Our target is phosphoribosyl-ATP pyrophosphohydrolase: MKLSTLDQPLFDHLYSDIREFRSTFDLDIENPASLDAQADALHTSLAVEEMTELAEADSLVEQADAIVDSVYVLMGRLVHLGDKKIDDNIGISYLIDILLQMSERLGFSFIDCWNEVHSSNMSKVCRSQQQYDETEAFYAKQGVVLMASTKGDYIIAKCAQDVDVDGKLIRTGKVLKSVYYRPADLVKLVIR

Our starting binder is a nanobody, numbered sequentially along its chain: EVQLLESGGGEVQPGGSLRLSCAASGFLSSSNIMSWYRQAPGKQREWVSTIFWKGFTLYAESVKGRFTISRDNAKNTLYLQMSSLRAEDTAVYYCAAGRPSLEAPGPYSEAANDYWGQGTLVTVKP

Predicted starting complex, target first:
């Protein structure tokens, strides 16, 4: 196996971030037995859709977003499987390496964009009781009752009971964004 | 406000074909995932098929090879072409739409959907 950009230290960084994400949202981690046909189909569909987004991207910002999202999804399968070493799944490691090489040719820092996207995804949780209380108050104004799920210092706001808000059904157990959520902003990272 | 309206249900002989339609009214983003579910009398609602925002398709094993999901973004309409129909396919068929979320368990979970139609009845005669 010969990779140009991906090495074990970078792989470990990506793996650790995706493990954090999956653990926080109660997704399977390091459990190959739970990767059944439905989970396999989901992992495949996400990868195909993100790579299609990349193929159709018309701007550097869209290309950067699609590259990062493609690696994010590919690492999702590896963390689900517990493939902690760069050579545990050679095929996926080559795909990731090719995506990292695309970022080099396009002239943006993959890792800076990855950190921005991961920080945005993790901003969906509340990081303190104060953030949770503010989030609960925000949703209460809309008639949405919350319940909390605690993971270490993180508090995940979830819908406590089915509710219809302006024709949109919010089901029990759906993760709801902290009012401190911020969308990823790659513009400054790729355009300067 | 988005509303989903299914049509095309009816009675059919075993081995027959039907095409279901789901017209979306209001603003439905093209980045939504759209799905078909069905509920047979006395049973829980079950997932049938999903089409992703870029056109990737998934099918329940029980319908694979017999049903085809498709989407016309210009008409804002979802389709289910059903062929080789069996008595076990008798159900109310529901159209659903939602945005994908990495923190959700996937399109097989009804919680992934924000909008639901009222359903259309398909009856396959014994």
């Amino acid at each position: 196996m010969k990779l140009s950009t991906l090495d074990q230290p970078l792989f470990d960084h990506l793996y650790s971030d995706i493990r954090e994400f999956r653990s926080t949202f109660d997704l399977d981690i390091e459990n190959p037995a739970s990767l059944d046909a439905q989970a396999d189909a989901l992992h495949t569909s996400l990868a195909v859709e993100e790579m299609t987004e990349l193929a159709e991207a018309d701007s550097l910002v869209e290309q950067a977003d699609a590259i990062v999202d493609s690696v994010y999804v590919l690492m999702g399968r590896l963390v689900h499987l517990g493939d902690k070493k760069i050579d545990d799944n050679i095929g996926i490691s080559y795909l990731i390496d090719i995506l990292l090489q695309m970022s080099e040719r396009l002239g943006f820092s993959f890792i800076d964009c990855w950190n921005e996207v991961h920080s945005s995804n993790m901003s969906k949780v509340c990081r303190s009781q104060q953030q949770y209380d503010e989030t609960e108050a925000f949703y209460a104004k809309q008639g949405v009752v919350l319940m909390a799920s605690t993971k270490g210092d993180y508090i995940i706001a979830k819908c406590a009971q089915d509710v219809d808000v302006d024709g949109k059904l919010i089901r029990t157990g759906k993760v709801l964004k902290s009012v401190y959520y911020r969308p990823a902003d790659l513009v400054k990272l790729v355009i300067r | 406000e988005v509303q989903l309206l299914e049509s095309g249900g009816g009675e059919v002989q075993p081995g027959g074909s039907l095409r279901l339609s789901c017209a979306a009214s209001g603003f439905l983003s093209s980045s939504n995932i759209m799905s078909w579910y069905r509920q047979a009398p006395g049973k829980q609602r079950e997932w049938v098929s999903t089409i992703f925002w870029k056109g990737f398709t998934l099918y329940a094993e029980s319908v694979k090879g017999r049903f085809t999901i498709s989407r016309d973004n210009a008409k804002n309409t979802l389709y289910l072409q059903m062929s080789s129909l069996r008595a076990e396919d008798t159900a109310v068929y529901y159209c659903a739409a939602g945005r994908p979320s990495l923190e959700a368990p996937g399109p097989y979970s009804e919680a992934a959907n924000d909008y639901w139609g009222q359903g259309t009845l398909v009856t396959v005669k014994p």

Every structure and outcome here is computed rather than measured, so take them as likely but unverified predictions.

The first trial is F to Y at position 56, in the binder's CDR2. The phenylalanine lies against target S45, V48 and E49, with a backbone hydrogen bond to E49. The short version for this substitution: likely worse binding. The variant has no reliable pose to explain why an added hydroxyl costs anything here, and the start remains the running best.

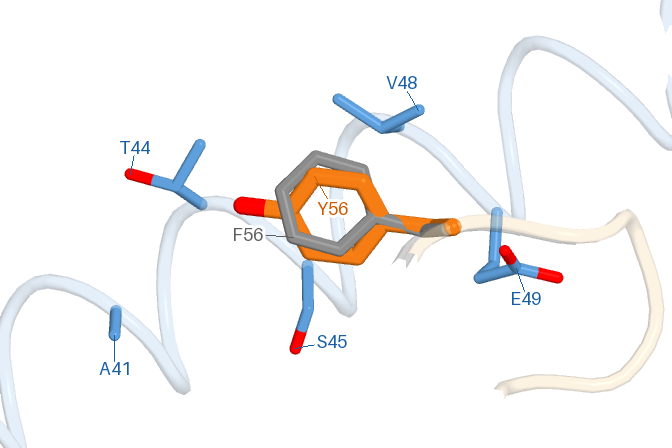
F to Y at position 56, overlaid on the earlier pose near target S45, V48 and E49, with the old side chain gray, the new one orange and target residues blue. Dashes in these pictures mark polar contacts in a single prediction; the text counts only contacts that most of the models share.

Next come F to L at position 56 and D to E at position 114. In CDR3, D114 touches target K168, pairs backbones with L169 and forms a salt bridge with K174. This variant shows poorer predicted binding, and its placement is uncertain. Losing the ring or lengthening the acid could each spoil the fit.

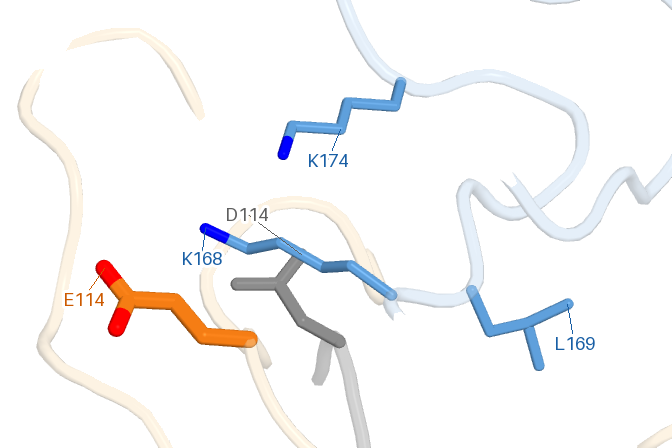
D to E at position 114, with target K168, L169 and K174.

Now take F to L at position 52 with K to N at position 54. F52 rests on target S45 and E49, while K54 runs along E49, T52 and E53 to a salt bridge with E56. Against the target, the pair makes for a worse binder in the model. No dependable pose emerges, but a short, neutral asparagine plausibly suits this acidic helix less than lysine does.

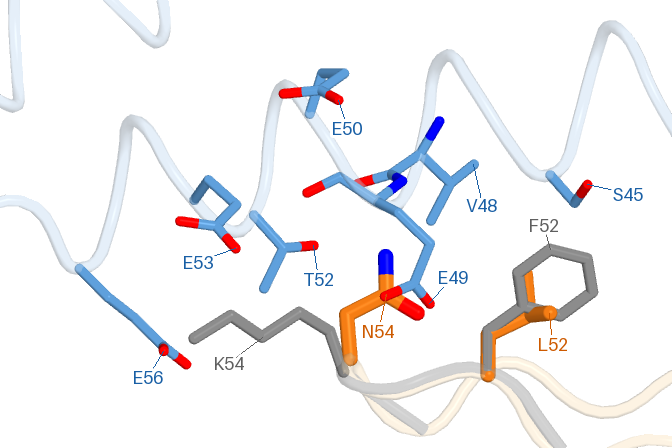
F to L at position 52 and K to N at position 54, overlaid on the earlier pose near target S45, E49 and E56.

We turn to L to D at position 58 and G to P at position 106. L58 sits against target A41, and G106 grazes L42. After these substitutions, the binder is expected to hold on more loosely than the running best does. Its contacts are uncertain; a charge beside alanine or a stiffened loop might be responsible.

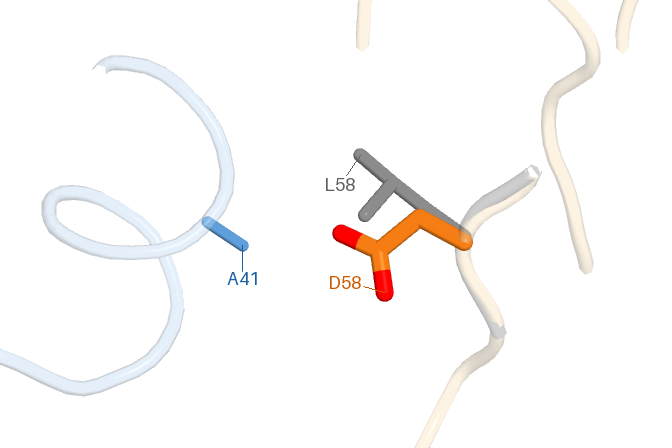
L to D at position 58, overlaid on the earlier pose beside target A41.

F to L at position 56 returns, now with D to N at position 114, changing both the ring on target V48 and the acid paired with target K174. The short version: likely much worse binding, with no trustworthy pose. The same leucine fares less badly alongside E114, which suggests that negative charge matters at 114.

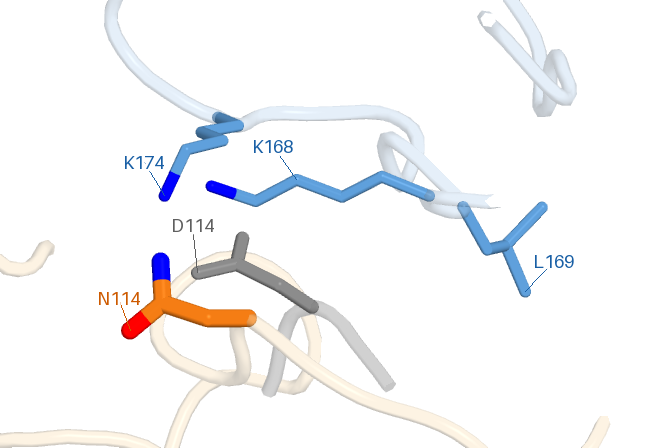
D to N at position 114, with target K168, L169 and K174.

Consider P to Y at position 100 with G to S at position 106, both in CDR3. The proline has no consistent target contact, and the glycine only brushes target L42. This variant shows far better predicted binding and becomes the running best. Y100 lies on target L42 and L46, while S106 stays peripheral. Binder L102 also gains target L46 and V73, and binder Y115 gains G167. Covering two helical leucines with a ring is the likeliest explanation, though the serine may contribute.

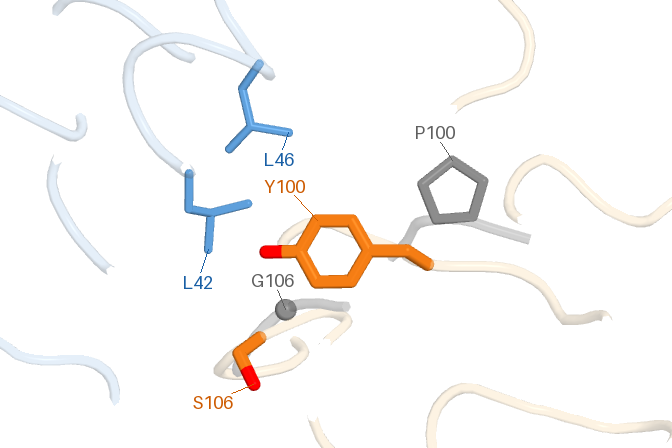
P to Y at position 100 and G to S at position 106, with target L42 and L46.

On that design we try N to R at position 113, where the asparagine just reaches target L169. Against the target, this makes for a much worse predicted binder. The arginine skims target L169 and R171, while binder F56 loses its backbone hydrogen bond, Y100 leaves target L42, and A111 leaves target R171. A bulky positive group near another arginine probably disturbs the fit.

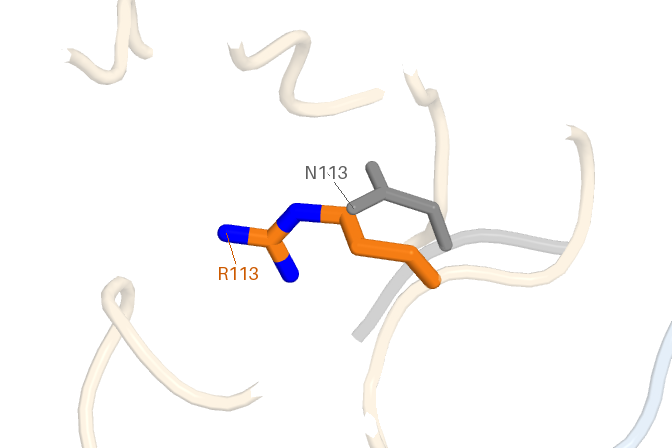
N to R at position 113, with no target residue close enough to draw.

Next are L to M at position 102 and S to K at position 106. L102 nestles among target F21, L46, Y72 and V73, and S106 grazes L42. After both, the modelled binder holds on more loosely than the running best. M102 keeps only F21 and Y72, K106 gains nothing, and binder F56 and Y108 lose hydrogen bonds. Branched leucine may fit this hydrophobic patch better, though the lysine could share the blame.

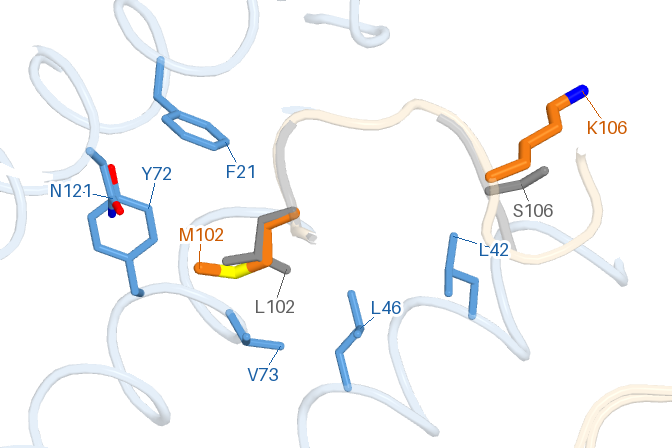
L to M at position 102 and S to K at position 106, with target F21, L42, L46, Y72 and V73.

Now E to D at position 103 joins A to D at position 104. E103 touches target F25 and V175 and forms a salt bridge with K124; A104 brushes target L27. The short version for this pair: likely far worse binding. D103 has only a backbone hydrogen bond to K124, D104 pairs with target K174, and the binder shifts, taking its F52 and K54 off target E49. Contacts gained elsewhere apparently cannot repay those losses.

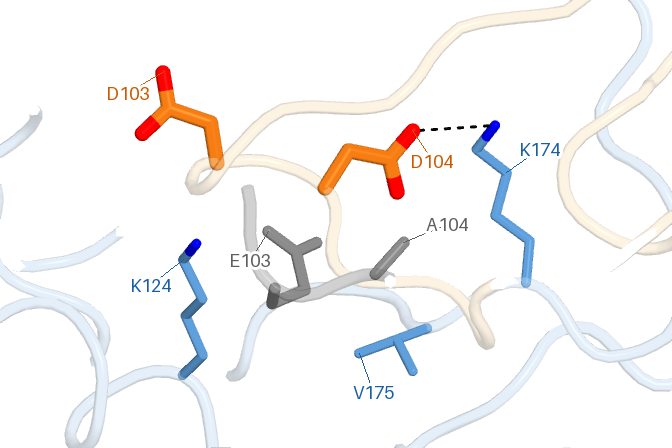
E to D at position 103 and A to D at position 104, with the old binder overlaid on the new pose near target K124, K174 and V175.

Take Y to F at position 100 with P to N at position 105. Y100 covers target L42 and L46, and P105 meets target L27. The variant shows poorer computed binding. F100 keeps both leucines, but N105 has no stable partner and binder F56 loses its backbone hydrogen bond. The cost may lie in losing proline's contact and rigidity, or in the missing hydroxyl.

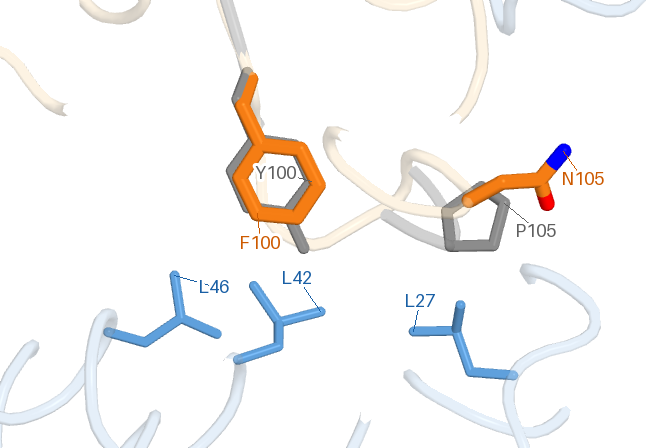
Y to F at position 100 and P to N at position 105, with target L27, L42 and L46.

Then we have L to W at position 102 and E to W at position 103, replacing the leucine on the target's F21 patch and the partner of target K124. Against the target, these are predicted to make a far worse binder. Both rings touch more residues, with W102 reaching the target's acidic E50 and D69. But the salt bridge disappears, and binder F56 loses target V48 and its hydrogen bond to E49. The added bulk seems to compromise the fit elsewhere.

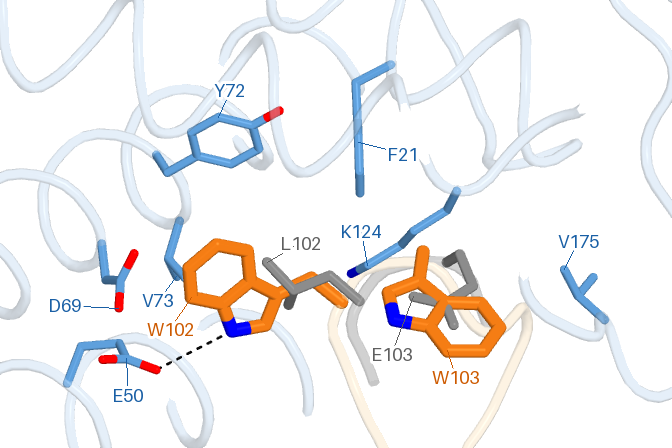
L to W at position 102 and E to W at position 103, with target F21, E50, D69 and K124.

We move to R to S at position 99 and A to V at position 111. R99 has no lasting target contact, and A111 leans on target R171. After these substitutions, the binder is expected to hold on about as tightly as the running best, so neither is kept. S99 grazes target K174 and V111 settles against it, perhaps trading one modest contact for another.

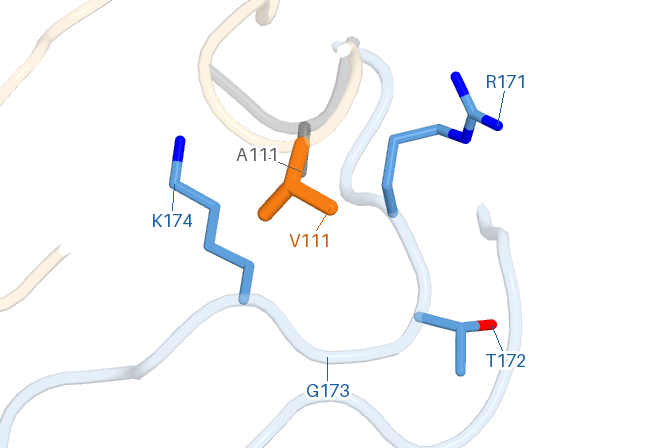
A to V at position 111, with target R171 through K174.

Here is F to L at position 52 alone, replacing the ring on target S45 and E49. The short version: likely better binding, and a new running best. Leucine keeps both contacts and neighboring W53 gains a backbone hydrogen bond to target E49, although binder Y100 leaves target L42. The smaller side chain probably lets CDR2 settle against the helix. That casts suspicion on N54 in the earlier pairing, though the background differs.

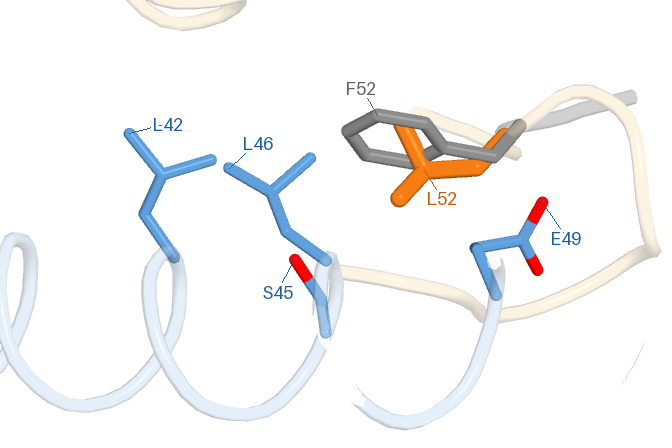
F to L at position 52, with target L42, S45, L46 and E49.

Next come L to F at position 52 and K to H at position 54. L52 contacts target S45 and E49, and K54 bridges to target E56. This variant shows much poorer predicted binding. H54 sits at target S45 and V48, away from the acids, and binder W53 and G55 lose their backbone hydrogen bonds to E49. The drop exceeds what undoing the leucine should cost, implicating the loss of lysine.

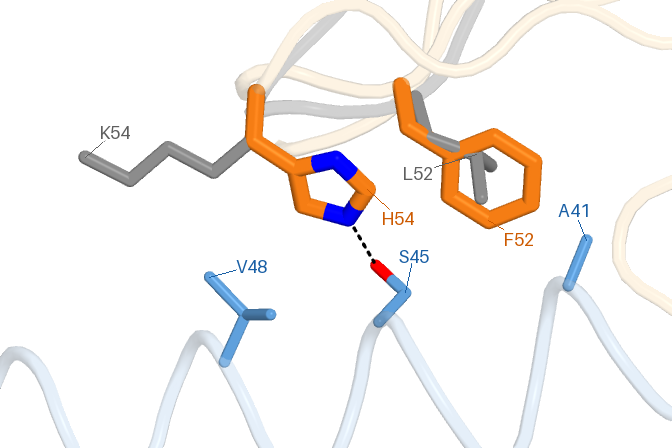
L to F at position 52 and K to H at position 54, with the old binder overlaid on the new pose near target A41, S45 and V48.

Now we pair F to Y at position 56 with S to N at position 106. F56 lies on target S45, V48 and E49, and S106 skims L42. Against the target, the pair makes for a better predicted binder, and both carry forward. The new residues keep the old contacts, while binder P105 gains target L27 and L42. Since Y56 alone is unfavorable in the starting design, the benefit may come from N106 or from the changed background.

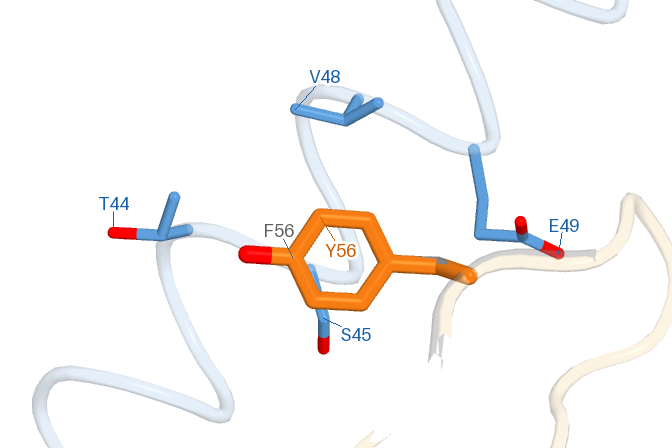
F to Y at position 56, with target T44, S45, V48 and E49.

Consider P to S at position 107 with Y to V at position 108. P107 rests on target L42, while Y108 lies against target Q38 and hydrogen-bonds to its backbone. After both, the binder is predicted to hold on far more loosely than the running best. It cannot be placed reliably, but valine cannot supply that side-chain bond, and serine may slacken the loop.

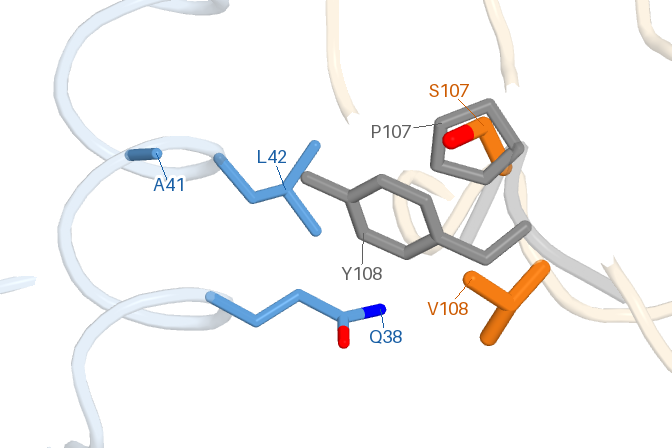
P to S at position 107 and Y to V at position 108, with target Q38, A41 and L42.

Another trial combines W to H at position 53 with Y to K at position 108, the partner of target Q38. W53 touches target L46 and hydrogen-bonds with E49 and E53. The short version: likely far worse binding. Without a credible pose, we can only suspect the loss of aromatic surface at either site.

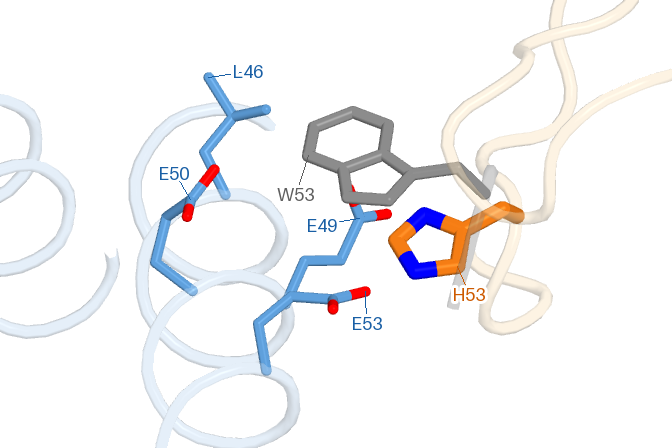
W to H at position 53, with target L46, E49, E50 and E53.

Take L to D at position 52 with Y to F at position 108. L52 sits on target S45 and E49, and Y108 bonds to the backbone of target Q38. The variant shows much poorer modelled binding, and its pose is unresolved. Aspartate may repel E49, and phenylalanine lacks the bonding hydroxyl, but we cannot separate the two.

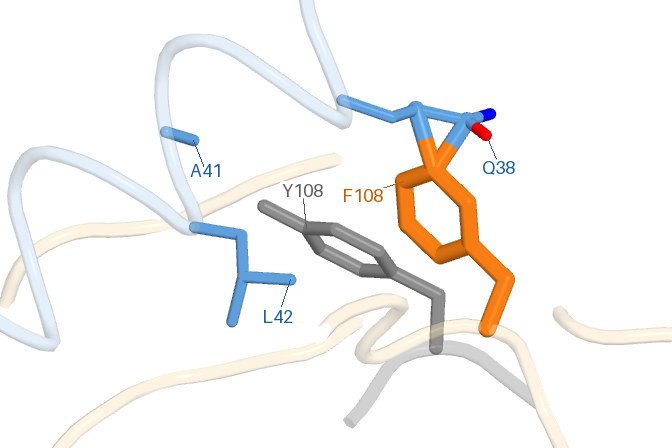
Y to F at position 108, with target Q38, A41 and L42.

The best design overall carries L52, Y56, Y100 and N106, and is predicted, with a well-defined interface, to bind far better than the start: EVQLLESGGGEVQPGGSLRLSCAASGFLSSSNIMSWYRQAPGKQREWVSTILWKGYTLYAESVKGRFTISRDNAKNTLYLQMSSLRAEDTAVYYCAAGRYSLEAPNPYSEAANDYWGQGTLVTVKP

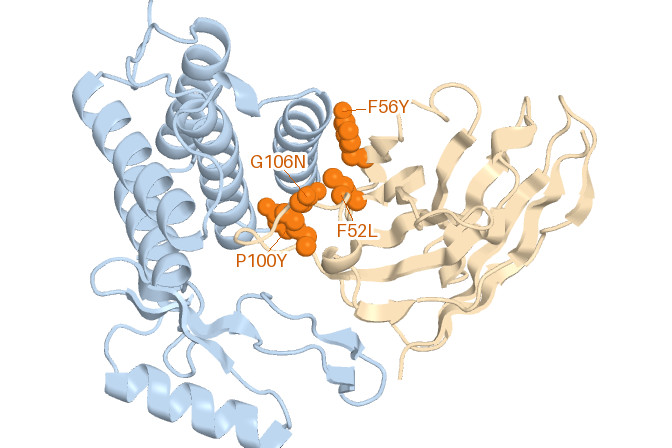
The whole complex, with the target pale blue, the binder pale orange and side chains that differ from the start as orange spheres.

So what does this target want? Along its acidic helix, the predictions favor a CDR2 that makes backbone hydrogen bonds to target E49, with leucine at 52, lysine at 54 reaching target E56, and aromatic rings at 53 and 56. In CDR3, they favor tyrosine at 100 over target L46, leucine at 102 against target F21 and Y72, and the acids E103 and D114 facing target K124 and K174. They also favor keeping the prolines at 105 and 107 and the tyrosine at 108, though most of these preferences rest on paired substitutions.

The predictions argue against arginine at 113 and, less directly, against acids at 52 or 58, a shortened acid at 103, and tryptophans at 102 and 103. A side chain that touches more of this target can still lower predicted binding when salt bridges and backbone hydrogen bonds are lost along the way.